Scientist: The target is the flagellar protein FlbD from Clostridiaceae.

Target sequence: MIKLTGLNNREFYLNCELIEKIEVTPDTIISTTSDKKYVVKESPEVIIKSIIDFKRKYMMSIPEVIK

Starting antibody Fv, numbered sequentially along each chain: VH: QVQLKQSGPGLVQPGGSLSITCTVSGFSLTSYDIHWVRQSPGKGLEWLGVIYSDGSTYYNTPFTSRLSINKDNSKSQVFFKMNSLQSNDTAIYYCARPGSPLSRALAYWGQGTLVTVSA VL: DIQMTQSPVILSVSPGERVSFSCRASQSINLLLHWYQQRTNGSPRLLIKYTDMLLSGIPSRFSGSGSGTDFTLSINSVESEDIADYYCQQDLDLPWTFGAGTKLELK

Here is the predicted structure of the unmutated complex.
């Protein structure tokens, strides 16, 4: 889950595994695999950063096997 | 190499007009937005407006009646014009560009143009 | 408009000390916070974008942290070349707004 901000400044969380496309027009639009669209205030760069940060945190939480 | 070069400093009388040309190199104005920011002793760093890659503009509310930003993509030039200057408009004016088309962080700045409004 | 409040106004430190700059937003800006350095007679120089992403060419002694409303820029060992004003800026809403700055000076 990544935190995003709608145009009304309400924060929400999105399952980043559902993201199909990110566009700028000039607003940032996230399209999901189910054809839902979200207009968000975050730039594509910060959305990608949030996804990376989430995946690193998840990987860091997985116990090392054999060591 | 990305560069933003601004036209030289100006001395403006009260009520006069300011024109600054930001000449860019190393990138196309059709791919990047150009922002304008000024810095004054009274208000510090203040965002003034933007011209988007598609040529549309958005101005900070206090400036909507007297600010005009235009560009010529083929000449790689952005034109900043502000009318009806007063003493509190004395500032260093900057043009700036985001680091990439997917970013809003202003990674590249012009050298600044000092504008002095004096009686 | 989103207000950005920086504290303190002035930081006086000895070389080699760790310093921290505070920036607070009047509402949540998620991670949409940038830090700039400005030396005397210079243009603003982007140091850190989106809270903690260090730009290429910026020394690793600089770091950023925070989220929501409270953000910190840190220098883990101050050098003389770090003498400058430091500004935070949000890009959540137009108009983009800057803090008033913190001046770093050496004792």
């Amino acid at each position: 889950m990544i935190k995003l901000t709608g145009l009304n400044n309400r924060e929400f969380y999105l399952n980043c595994e559902l993201i199909e496309k990110i566009e700028v027009t000039p607003d940032t639009i996230i399209s999901t695999t189910s054809d839902k669209k979200y207009v968000v205030k975050e730039s594509p760069e910060v959305i990608i950063k949030s996804i990376i940060d989430f995946k690193r945190k998840y990987m860091m939480s997985i116990p090392e096997v054999i060591k | 190499q990305v560069q933003l070069k601004q036209s030289g400093p100006g001395l403006v009388q009260p009520g006069g007009s300011l024109s600054i040309t930001c000449t860019v190199s190393g990138f196309s104005l059709t791919s990047y937005d150009i922002h304008w920011v000024r810095q004054s002793p009274g208000k510090g760093l203040e965002w003034l407006g933007v011209i988007y890659s598609d040529g549309s503009t958005y101005y900070n509310t206090p400036f909507t009646s007297r600010l005009s930003i235009n560009k010529d993509n083929s000449k790689s030039q952005v034109f900043f014009k502000m009318n009806s200057l007063q003493s509190n408009d004395t500032a260093i004016y900057y043009c700036a560009r985001p680091g990439s088309p997917l970013s809003r962080a202003l990674a590249y700045w012009g050298q600044g143009t000092l504008v002095t409004v004096s009686a | 408009d989103i207000q950005m409040t920086q504290s303190p106004v002035i930081l006086s430190v000895s070389p080699g000390e760790r310093v921290s700059f505070s920036c607070r937003a009047s509402q949540s800006i998620n991670l949409l916070l940038h830090w700039y350095q400005q030396r005397t007679n210079g243009s603003p120089r982007l140091l850190i974008k989106y809270t903690d992403m260090l730009l290429s060419g910026i020394p690793s002694r600089f770091s950023g942290s925070g989220s929501g409303t409270d953000f910190t820029l840190s220098i883990n060992s101050v050098e003389s070349e770090d003498i400058a004003d430091y500004y935070c800026q949000q890009d959540l809403d137009l108009p983009w707004t800057f803090g008033a700055g913190t001046k770093l000076e050496l004792k």

Colleague: All structures and effects on binding here are computed, not measured, and reflect how a prediction model judges the interface.

Scientist: What does VL Asn30Lys/Leu92Pro do?

Colleague: It ranks far lower than the start. VL Asn30 hydrogen-bonds to target Glu42 and the Lys3 backbone, while VL Leu92 rests against target Thr5 and Lys41. The variant has no reliable pose. Lysine may be too long, or proline may distort CDR-L3, but their effects cannot be separated.

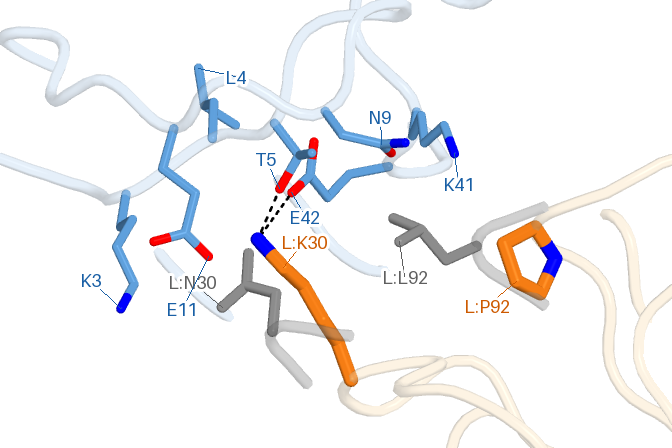
VL Asn30Lys/Leu92Pro near target Lys3, Thr5, Lys41 and Glu42, with old side chains gray, new ones orange and target residues blue. Throughout, dashed lines are the polar contacts of just the one model drawn; the text goes by what most predictions agree on, which may be fewer bonds.

Scientist: Back on the starting design, what about VL Asp52Ser?

Colleague: The modelled interaction gets much weaker. This CDR-L2 aspartate forms a salt bridge with target Lys49. Neutral serine cannot, which may explain why the binder's placement becomes uncertain.

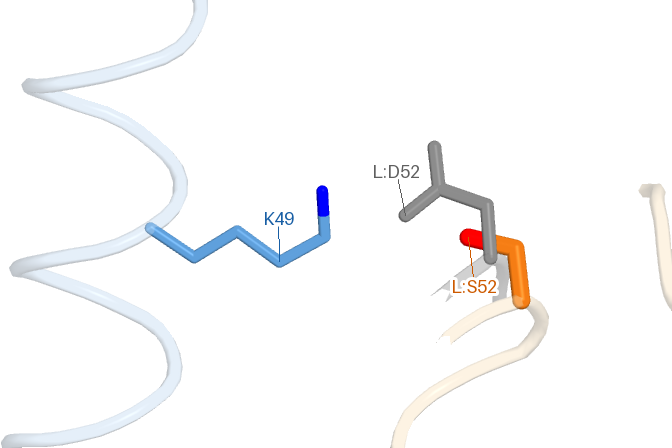
VL Asp52Ser beside target Lys49.

Scientist: And VL Asp52Leu?

Colleague: That also ranks far lower, with no dependable pose. Leucine removes a possible repulsion from target Asp53, but the bridge to target Lys49 seems to matter more.

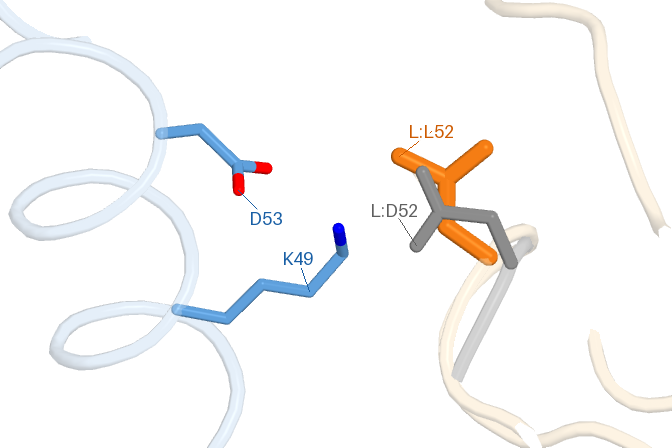
VL Asp52Leu laid onto the earlier pose, near target Lys49 and Asp53.

Scientist: How does VL Tyr50Phe fare?

Colleague: It ranks far below the start. Both rings lie against target Glu45, Val46 and Lys49, but phenylalanine loses the hydrogen bond to target Ser43. That points to the tyrosine hydroxyl as an important part of this contact.

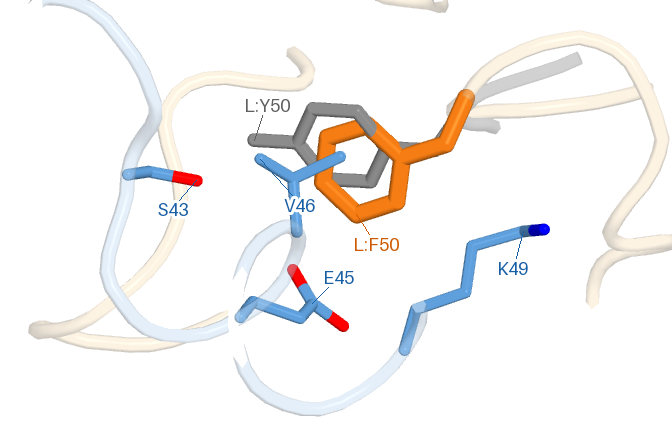
VL Tyr50Phe among target Ser43, Glu45, Val46 and Lys49.

Scientist: What happens with VL Gln27His/Tyr50Lys?

Colleague: The modelled interaction weakens sharply, and no clear pose emerges. VL Gln27 only grazes target Asn9, whereas VL Tyr50 supplies ring packing and a hydrogen bond. Losing the tyrosine is the likelier cause, though this pair cannot establish that.

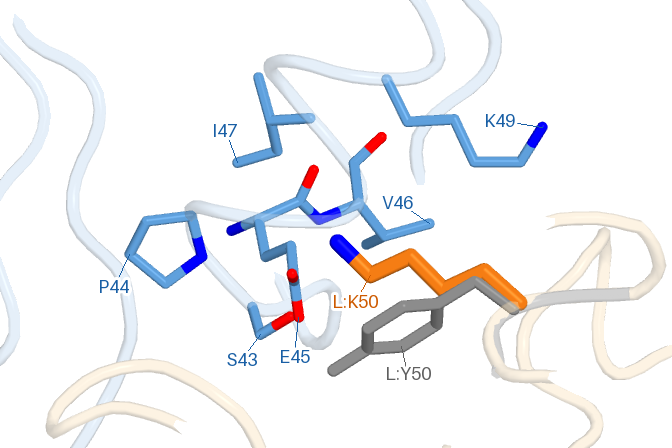
VL Tyr50Lys laid onto the earlier pose, near target Ser43, Glu45, Val46 and Lys49.

Scientist: What about VH Asp54Ser, in CDR-H2?

Colleague: It ranks higher and is carried forward as the best design so far. The edit removes a negative charge, but neither residue touches the target consistently, so the contacts do not explain the gain.

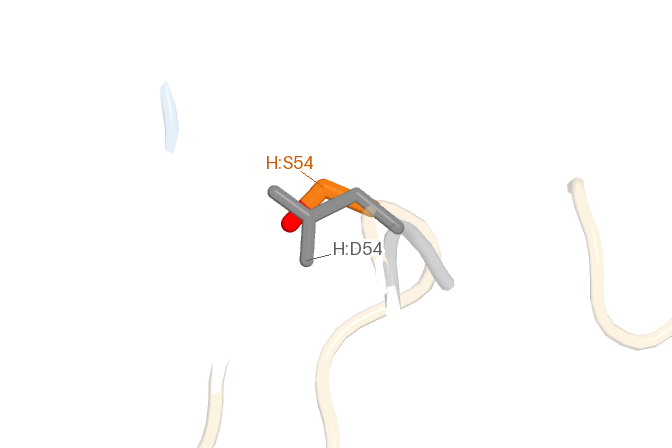
VH Asp54Ser, with no target residue close enough to draw.

Scientist: On that background, how does VL Leu31Ile do?

Colleague: The design ranks lower. Leucine brushes target Val46, Lys49 and Ser50, while isoleucine sits more firmly against Val46 and Lys49. Closer packing brings no predicted benefit here; perhaps branching nearer the backbone suits CDR-L1 less well.

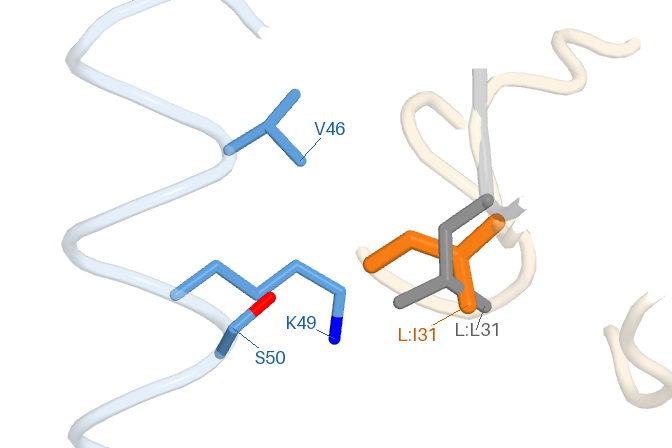
VL Leu31Ile near target Val46, Lys49 and Ser50.

Scientist: And VH Ser103Arg, in CDR-H3?

Colleague: The modelled interaction gets much weaker. Serine nestles against target Glu45 and hydrogen-bonds to it. Arginine keeps the packing and forms a salt bridge, but VH Leu102 loses its contact with target Pro44 and its backbone hydrogen bond with Glu45. VH Tyr52 also loses its packing against target Pro26. The larger side chain probably disturbs the surrounding fit.

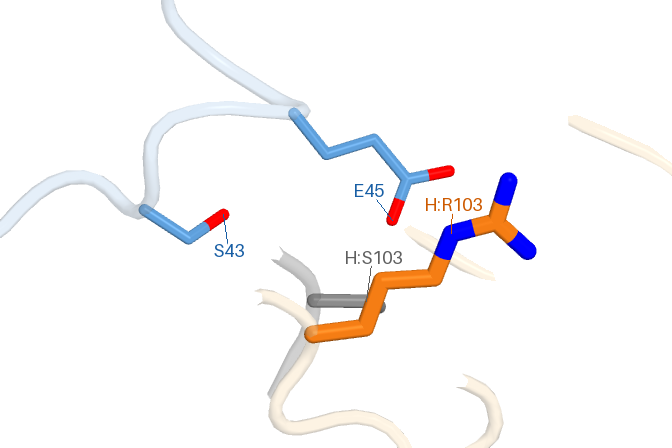
VH Ser103Arg beside target Ser43 and Glu45.

Scientist: What does VH Ser103Asp give?

Colleague: A design that ranks far lower and has no trustworthy pose. Aspartate would replace a hydrogen-bond donor with a negative charge beside target Glu45, so repulsion is plausible.

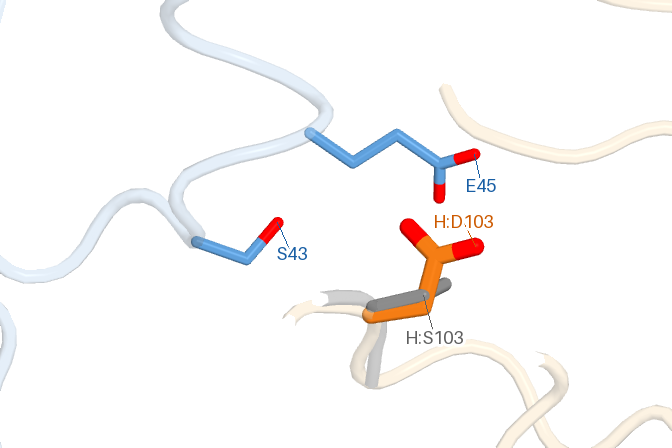
VH Ser103Asp laid onto the earlier pose, beside target Ser43 and Glu45.

Scientist: How about VL Asn30Lys/Tyr50Phe?

Colleague: It falls far below the best design so far, with its placement unresolved. The original residues hydrogen-bond to target Lys3, Glu42 and Ser43. Since VL Tyr50Phe already ranks far lower alone, the lysine's contribution remains unknown.

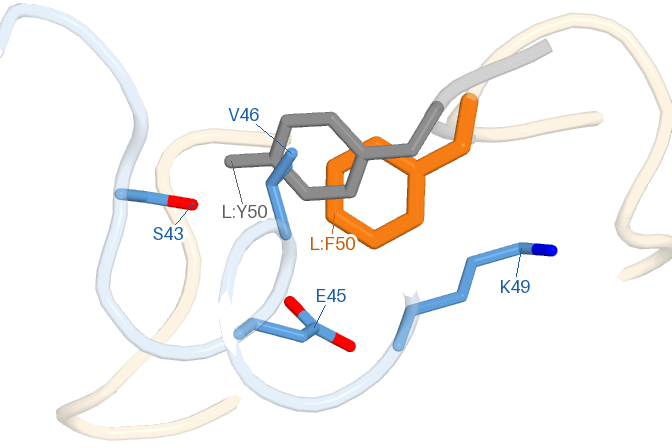
VL Tyr50Phe from the paired edit, with target Ser43, Glu45, Val46 and Lys49.

Scientist: What about the framework edit VL Lys49Ile?

Colleague: The modelled interaction becomes far weaker. The binder's lysine lies against target Glu45 and forms a salt bridge with it. Isoleucine is shorter and uncharged, which may be why no convincing pose remains.

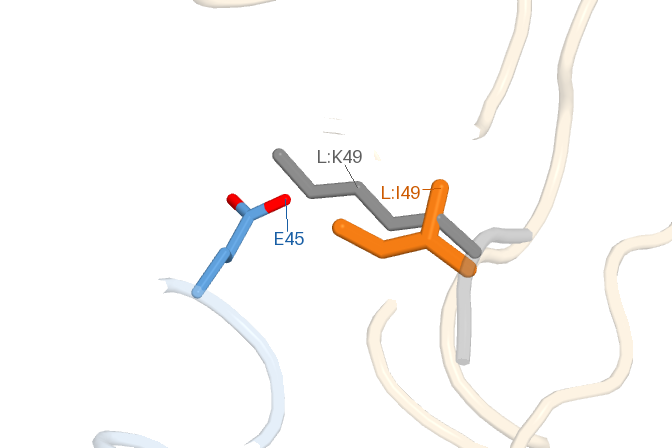
VL Lys49Ile laid onto the earlier pose, beside target Glu45.

Scientist: And VL Asp52Glu/Asp93Tyr?

Colleague: That pair ranks much lower and cannot be placed reliably. VL Asp52 pairs with target Lys49, while VL Asp93 pairs with target Lys41 and hydrogen-bonds to Asn9. Glutamate keeps the charge but adds length; tyrosine trades charge for bulk. Either could be responsible.

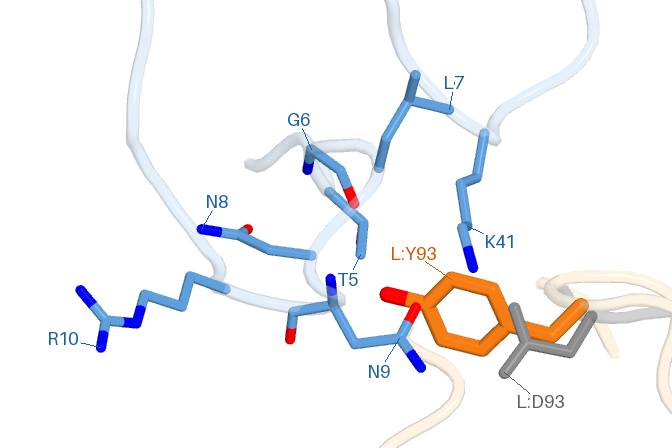
VL Asp93Tyr laid onto the earlier pose, near target Thr5, Asn9 and Lys41.

Scientist: How does VH Ser103Asn compare?

Colleague: It ranks lower than the best design so far. Like serine, asparagine touches target Glu45 and hydrogen-bonds to it, so the contacts alone give no explanation. Its extra size may fit less comfortably.

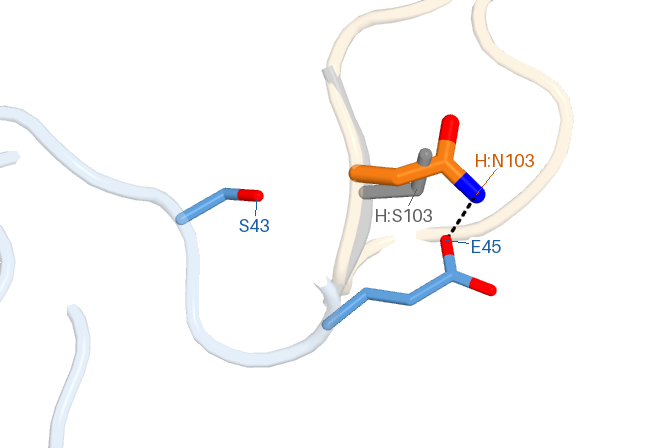
VH Ser103Asn beside target Ser43 and Glu45.

Scientist: What comes of VH Pro101Lys/VL Asp91Glu?

Colleague: The modelled interaction gets stronger, and both edits join VH Asp54Ser. Neither original residue makes steady contact, nor does the new lysine, and the glutamate only just reaches target Ser43. Elsewhere, VH Arg104 gains a hydrogen bond to the target Pro26 backbone, and VL Met53 meets target Glu45. The loops may settle differently, but neither edit can be credited alone.

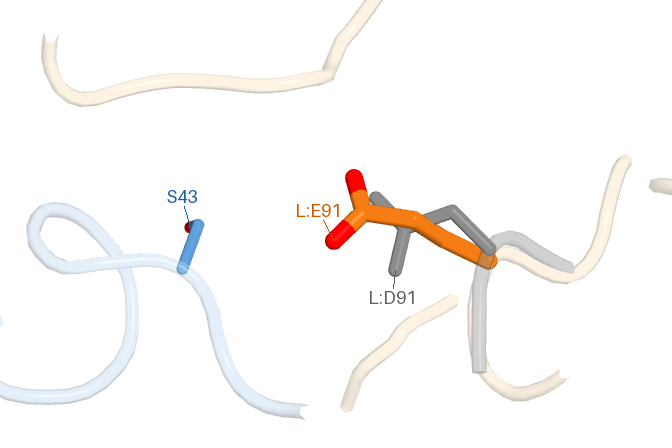
VL Asp91Glu near target Ser43.

Scientist: From there, what does VH Ser100His do?

Colleague: It ranks far lower. Serine has no stable target contact, whereas histidine presses against target Glu45 and hydrogen-bonds to it. Meanwhile, VL Met53 loses its contact with that glutamate. Histidine may crowd a residue that already has several partners.

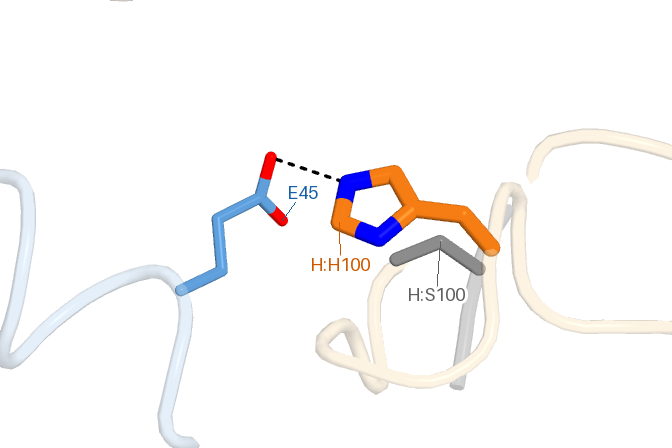
VH Ser100His beside target Glu45.

Scientist: And VL Leu32Ser, in CDR-L1?

Colleague: This design ranks higher, and the edit stays. Leucine packs against target Glu42 and Val46, which serine merely skims. VL Leu92 gains contact with target Glu42, while VL Met53 leaves target Glu45 and VL Asp93 loses its hydrogen bond to target Asn9. A small polar residue may sit more easily beside the charged Glu42, though these mixed changes leave the reason uncertain.

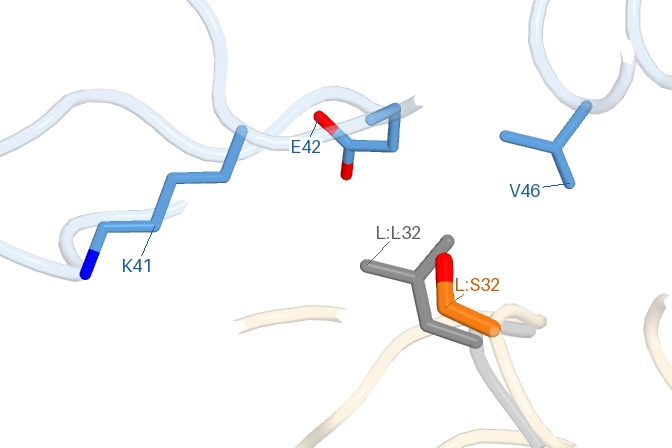
VL Leu32Ser near target Lys41, Glu42 and Val46.

Scientist: Which design is best overall?

Colleague: The one carrying VH Asp54Ser/Pro101Lys and VL Leu32Ser/Asp91Glu. It ranks far higher than the start, and its interface is predicted with confidence.

Final sequence: VH: QVQLKQSGPGLVQPGGSLSITCTVSGFSLTSYDIHWVRQSPGKGLEWLGVIYSSGSTYYNTPFTSRLSINKDNSKSQVFFKMNSLQSNDTAIYYCARPGSKLSRALAYWGQGTLVTVSA VL: DIQMTQSPVILSVSPGERVSFSCRASQSINLSLHWYQQRTNGSPRLLIKYTDMLLSGIPSRFSGSGSGTDFTLSINSVESEDIADYYCQQELDLPWTFGAGTKLELK

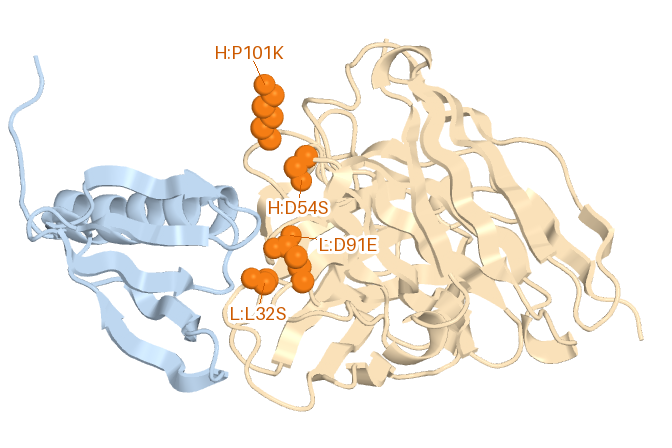
The whole final complex, with the target pale blue, the binder pale orange and side chains that differ from the start as orange spheres.

Scientist: So what does this target want from a binder?

Colleague: The predictions favor preserving the contacts around target Lys41 to Lys49. VL Tyr50 supplies both a ring for packing and a hydroxyl for target Ser43. Charges are matched: VL Lys49 with target Glu45, VL Asp52 with target Lys49, and VL Asp93 with target Lys41. At VH position 103, small, neutral serine outranks arginine, aspartate and asparagine.

The best design also keeps hydrophobic packing from VH Leu102 and VL Leu92, and hydrogen bonds from VH Arg104 and VL Asn30, though none of these, nor VL Asp93, is edited alone.

The predicted gains come from positions with little direct contact and from a smaller side chain at VL position 32. The predictions disfavor removing the salt bridges or the tyrosine hydroxyl, and adding bulk or negative charge in CDR-H3 against target Glu45, even when a larger side chain makes a new contact of its own.